# Reading a minibinder's interface with a nucleotidyl transferase domain

The starting design is a 63-residue minibinder with two helices, modelled against a polymerase nucleotidyl transferase domain-containing protein from Cyanobacteriota. All structures and outcomes here come from computation, with no assay behind them.

Target sequence: MKQAITAKVVKITTNKAEKILLNSGFNKKQAQVILSKVTNFCQHWKILEMSLFGSVLREDFRVDSDIDVLYRFAPNHGWDLFDIVQMKEELEEIFGRKVDLVNQEGLKNPYRRYEILKTHQLIYRHEQS

Starting binder: SIARMIELLRGAIEMLAREIDIDREQLAQHPGPDGTEDRRTIREDIPELQARIDAIEAALAAQ

The two are predicted to dock like this:
Amino acid sequence: MKQAITAKVVKITTNKAEKILLNSGFNKKQAQVILSKVTNFCQHWKILEMSLFGSVLREDFRVDSDIDVLYRFAPNHGWDLFDIVQMKEELEEIFGRKVDLVNQEGLKNPYRRYEILKTHQLIYRHEQS
Amino acid sequence: SIARMIELLRGAIEMLAREIDIDREQLAQHPGPDGTEDRRTIREDIPELQARIDAIEAALAAQ
């Protein structure tokens, strides 16, 4: 029962993520490839959740706008700042655009934390957690 | 390689500097008493981020 609910939530999130990317100027094939690569990326980097936020979700998003990404690592992941720089570069290759990464658990700015957590849209969640 | 190390160090500086810019923008957009917990949390973050930048810049200068 919980497994079936989790699978349904993942499928709904993927459909929503595809729609977000279509609205941001990616075609359907590009969006599907991006989300497939995001899945592999998150598994490699021990990411439990990834969301989009900011202008990519709004009407003022431009084709040259950065993509704002919120992510949450598994506990005890072991990555340092230089790993995050590498991670950012890889994600930029996946999206074909500049990416701003925000670690959800390192988000100390309370105004930013409130706004991001109220408005973000989930595009990846690790199954079986 | 030394070139790759420099690229990673520059990338780290850029990410930290962006966090400072965001913190300063949030303080400007949310005015209030400097002693409030929310504003103090943001204000205290900035020197911590700057200290990390300074350490990385010192490492680059040693190259």

The binder's first helix lays L8, L9, A12, M15 and L16 across a hydrophobic patch formed by target L81, F82, I84 and V85. On either side, binder R4, R18 and E19 pair with opposite charges. Farther along, the binder's connecting loop and neighbouring helical turns meet target N109, P110 and Y111.

Each round makes substitutions in the best design so far, called the reference, and is judged against it.

## The charged flanks

Round 1 tries R4H/E14G. Binder R4 hydrogen-bonds to target Q86 and forms a salt bridge with target E89, while E14 grazes target K98. Does the pair compromise binding?

Prediction: Yes, it does. Neither new residue holds a steady contact. Losing arginine's partners is a plausible cause, though glycine may also loosen the helix.

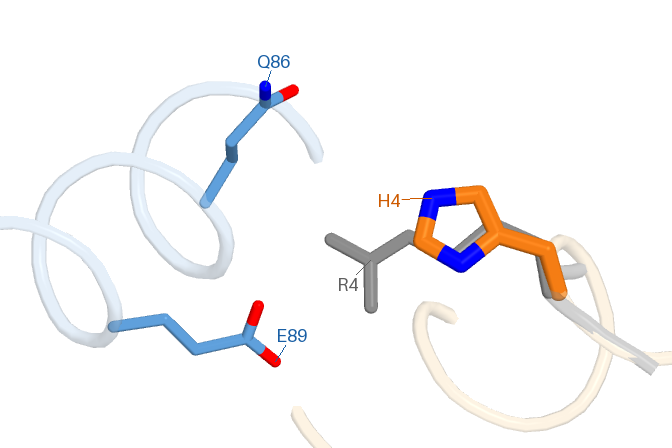
Binder R4H beside target Q86 and E89, with the old side chain gray, the new one orange and target residues blue. Dashes in these pictures mark polar contacts in a single prediction; the description keeps to bonds found in a majority of the models.

Round 2 tries R18N/Q26F/R39I. R18 forms a salt bridge with target D100, Q26 rests on target Y111, and R39 brushes that ring. Would you expect these to help engagement?

Prediction: No, they should hinder it. F26 and I39 keep similar contacts, but N18 hardly reaches target D100, and binder D23 loses its hydrogen bond to target N109. Either polar loss could matter.

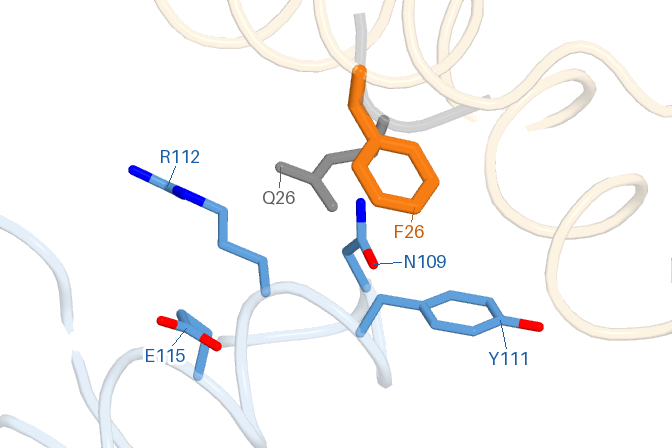
Binder Q26F with target N109, Y111, R112 and E115.

Round 3, R18N/D38M/T41W, replaces the same arginine along with D38, which lies against target P110 and Y111, and T41, against target P110. Does this variant retain less affinity?

Prediction: Yes, it retains less. M38 keeps its neighbours and W41 spreads across target K108, N109 and P110, apparently without making up for the lost salt bridge.

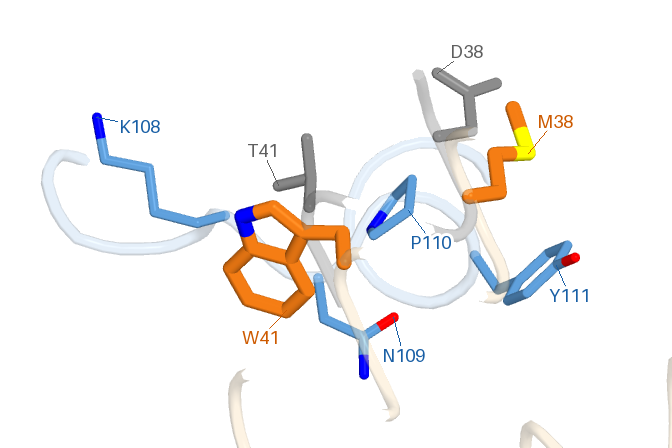
Binder T41W and D38M with target K108, N109, P110 and Y111.

Round 4 makes R4N alone, replacing the partner of target Q86 and E89. How is binding affected?

Prediction: Negatively. N4 finds no lasting contact, probably because asparagine lacks arginine's reach and charge.

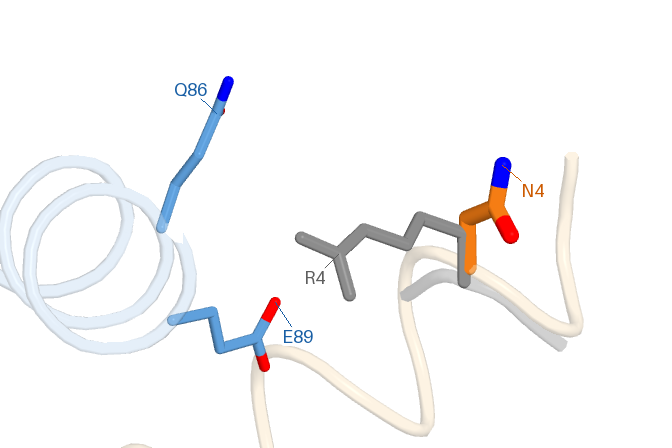
Binder R4N with target Q86 and E89.

Round 5, R4H/L9V, changes that arginine together with L9, which leans on target F82. How does this alter the interaction?

Prediction: It is about the same, and the reference stays. V9 still meets target F82, and this time H4 hydrogen-bonds to target Q86, which binder L8 also contacts. Keeping that bond may explain the contrast with round 1.

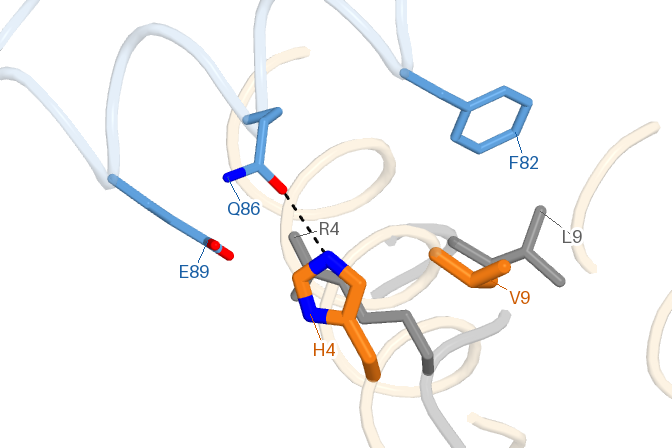
Binder R4H and L9V with target F82, Q86 and E89.

## Target Y111 and the hydrophobic patch

Round 6 tries H30K/R39W. H30, in the binder's loop, sits against target Y111, which R39 only skims. Does this compromise binding?

Prediction: Yes. W39 settles against target Y111, but K30 scarcely touches the ring and binder D38 loses it. Tryptophan seems a poor trade for the original arrangement.

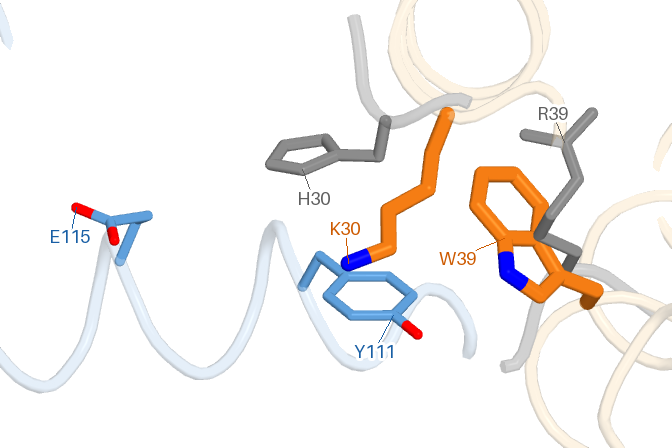
Binder H30K and R39W with target Y111 and E115.

Round 7 tries M15Q/I22L/E48W. M15 nestles among target I84, V85 and K88, I22 meets target R112, and E48 has no steady partner. Should this help engagement?

Prediction: No, it should hinder it greatly. L22 keeps its contact and W48 finds none, but Q15 turns to target D100 and hydrogen-bonds to the backbone of target L101. The binder shifts, and its L9 and A12 leave target F82. A polar amide probably suits this greasy site poorly.

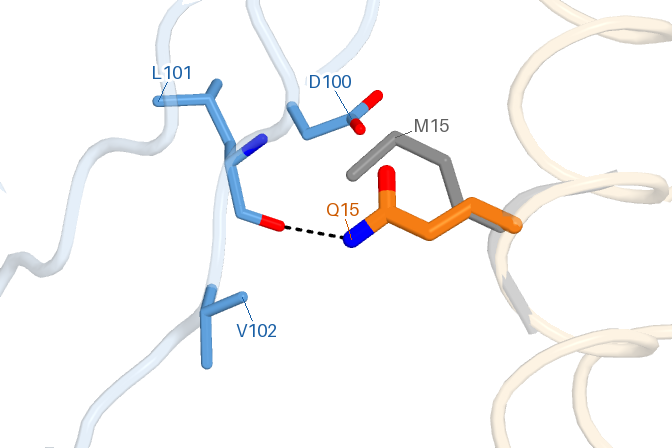
Binder M15Q with target D100, L101 and V102, the old binder overlaid on the new pose.

Round 8 makes L8K, replacing a leucine that rests on target V85. Does this variant retain less affinity?

Prediction: Yes, far less. K8 still reaches target V85 and even hydrogen-bonds to target Q86. The cost of partly burying a charge likely outweighs that bond.

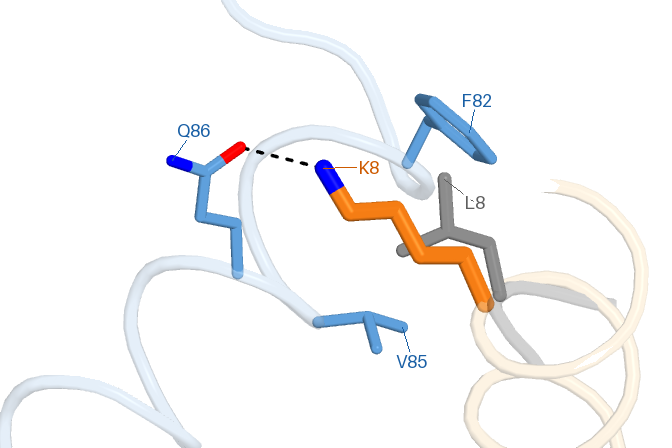
Binder L8K with target F82, V85 and Q86.

Round 9 tries Q26Y/R39Y. Both old residues meet target Y111, R39 only lightly. How is binding affected?

Prediction: Negatively. Y26 covers target N109, P110 and Y111, while Y39 has no steady contact. Binder D23 loses its hydrogen bond, and binder D38 and I42 leave target Y111, suggesting that the added bulk displaces useful neighbours.

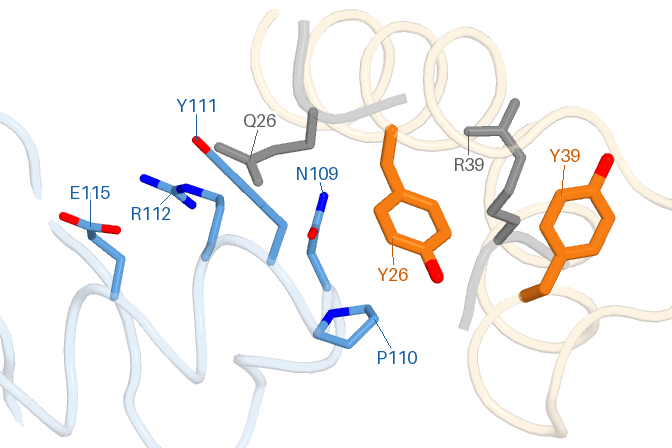
Binder Q26Y and R39Y with target N109, P110, Y111, R112 and E115.

Round 10 tries E7Q/A12G. E7 has no steady partner, while A12 sits against target L81 and F82. How does the interaction change?

Prediction: It is enhanced, and both substitutions enter the reference. Q7 stays free, and G12 only grazes target L81, F82 and V85. Binder I56 now reaches target F82, although R18 fits less closely against target D100. Removing a methyl group may let the second helix approach, but neither substitution is tested alone.

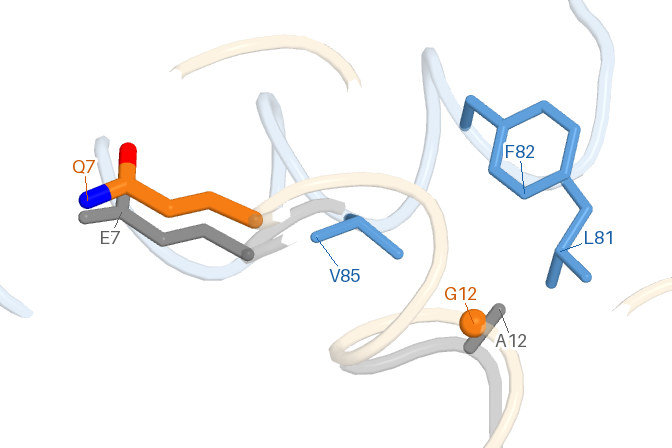
Binder A12G and E7Q with target L81, F82 and V85.

Round 11, H30M/E48H, replaces the histidine against target Y111 and the unpartnered E48. Does it compromise binding?

Prediction: Yes, it does. M30 merely skims target N109 through Y111, and H48 stays free. Binder Q26 gains target N109, but I42 loses target Y111 and L8 loses target F82. As in round 6, a flexible chain may fit less well than histidine's ring.

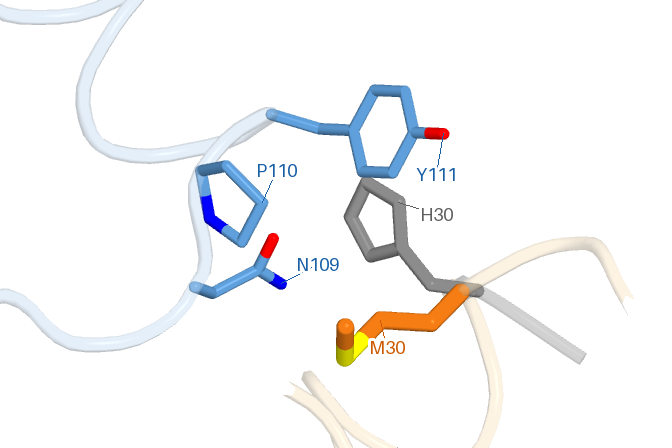
Binder H30M with target N109, P110 and Y111, the old binder overlaid on the new pose.

Round 12 tries L9F/G12I. L9 contacts target F82, and G12 lightly touches the surrounding patch. Would you expect larger side chains to help engagement?

Prediction: No, they should hinder it severely. F9 spans target L81, F82 and V85, and I12 meets target V85. The binder shifts, however, pulling its L8 off target F82, M15 off target V85 and L16 off target L81. There seems to be too little room.

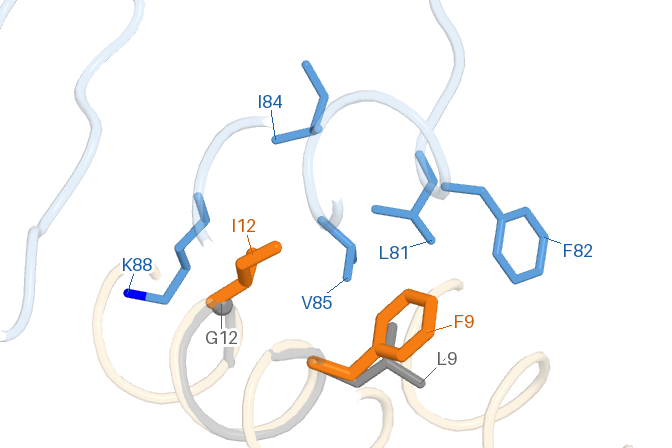
Binder L9F and G12I with target L81, F82, I84, V85 and K88, the old binder overlaid on the new pose.

Round 13 makes M15I, at the position facing target I84, V85 and K88. Does this variant retain less affinity?

Prediction: No, it holds more and becomes the reference. I15 keeps those neighbours and adds target L81. Its branched, nonpolar shape probably fits the patch more snugly.

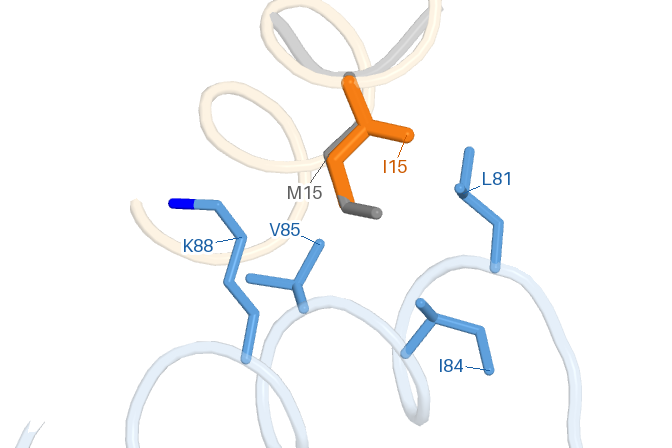
Binder M15I with target L81, I84, V85 and K88.

## Along the first helix

Round 14 makes R4F, putting a ring in place of the arginine bonded to target Q86 and E89. How is binding affected?

Prediction: Negatively. F4 only brushes target Q86, and binder L8 leaves target F82. New links from Q7 to target E89 and from E48 to target K108 do not compensate. Again, the bond to target Q86 appears valuable.

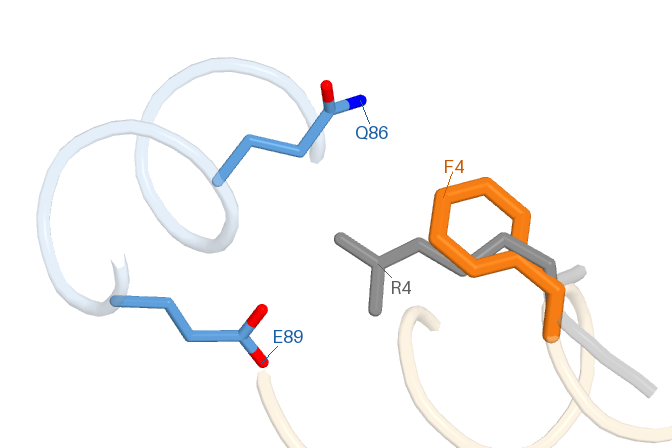
Binder R4F with target Q86 and E89.

Round 15 tries R18M/E19D. The old residues form salt bridges with target D100 and R112, respectively. How does this alter the interaction?

Prediction: It is diminished. M18 just grazes target D100, and D19 holds no steady contact. Methionine has no charge to offer, and aspartate is probably too short.

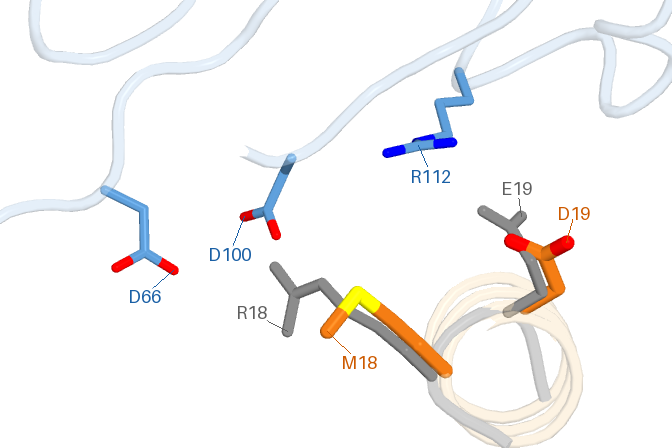
Binder R18M and E19D with target D66, D100 and R112.

Round 16 tries L8K/L16I/I42N. L8 contacts target F82 and V85, L16 meets target L81, and I42 lies across target N109 through Y111. Does this compromise binding?

Prediction: Yes, severely. The binder cannot be placed reliably, so there are no contacts to interpret. L8K was damaging alone and is a likely contributor.

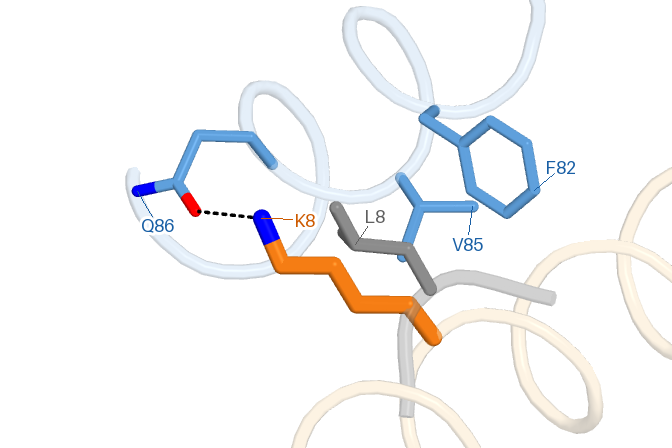
Binder L8K with target F82, V85 and Q86.

Round 17, L8P/L9R/L16F, replaces leucines that together cover target L81, F82 and V85. Would you expect it to help engagement?

Prediction: No, it should hinder it greatly. No dependable binding arrangement emerges. Proline may disrupt the helix and arginine brings charge to a nonpolar surface, though the individual effects cannot be separated.

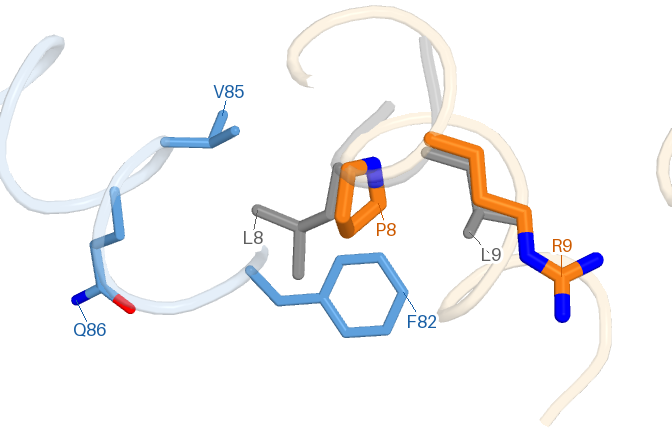
Binder L8P and L9R with target F82, V85 and Q86.

Round 18, R18Q/E19M, makes the partners of target D100 and R112 neutral. Does this variant retain less affinity?

Prediction: Yes, it retains less. Q18 hydrogen-bonds to target D100 and binder Q26 gains target N109, but M19 finds no partner. These contacts seem insufficient to replace the charge pairs.

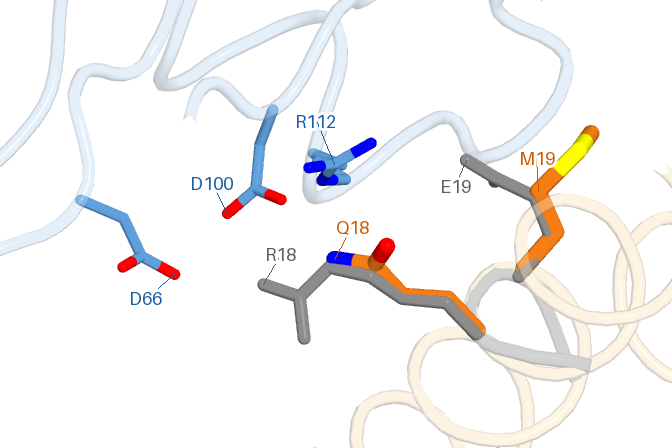
Binder R18Q and E19M with target D66, D100 and R112.

## Around the binder's loop

Round 19 tries Q26S/G35H/D38Q. In the current reference, Q26 rests on target R112, G35 has no steady contact, and D38 meets target P110 and Y111. How is binding affected?

Prediction: Positively, and all three substitutions are kept. S26 hydrogen-bonds to target N109, H35 stays free and Q38 keeps the same neighbours, while binder I15 loses target K88. The new bond may help, but the gain belongs to the set.

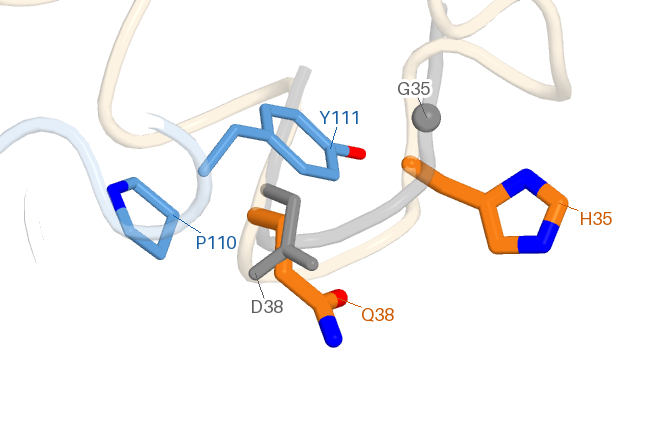
Binder D38Q and G35H with target P110 and Y111.

## The whole interface

The best design carries E7Q/A12G/M15I/Q26S/G35H/D38Q. It is predicted to bind far better than the start, with a confidently modelled interface.

Final binder: SIARMIQLLRGGIEILAREIDIDRESLAQHPGPDHTEQRRTIREDIPELQARIDAIEAALAAQ

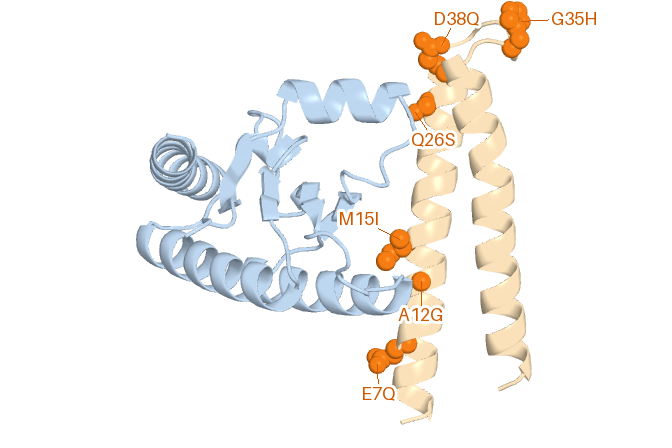
The final complex, with the target pale blue, the binder pale orange and side chains that differ from the start as orange spheres.

On target L81, F82, I84 and V85, the predictions favor a close nonpolar fit: leucines at binder positions 8, 9 and 16, isoleucine at 15 and 56, and a tiny residue at 12. Beside that patch, they favor binder R4 reaching target Q86 and E89, and R18 pairing with target D100. Binder I22 rests on target R112. The case for E19 is less certain, since it only ever changes alongside R18.

Around target N109, P110 and Y111, the favored design uses hydrogen bonds from binder D23 and S26, and packing from H30, Q38 and I42.

The predictions argue against charge at binder position 8 and against losing the polar bonds at 4 and 18. Combined substitutions also warn against a polar residue at 15, extra bulk at 9 and 12, replacing H30, and adding large aromatics near target Y111.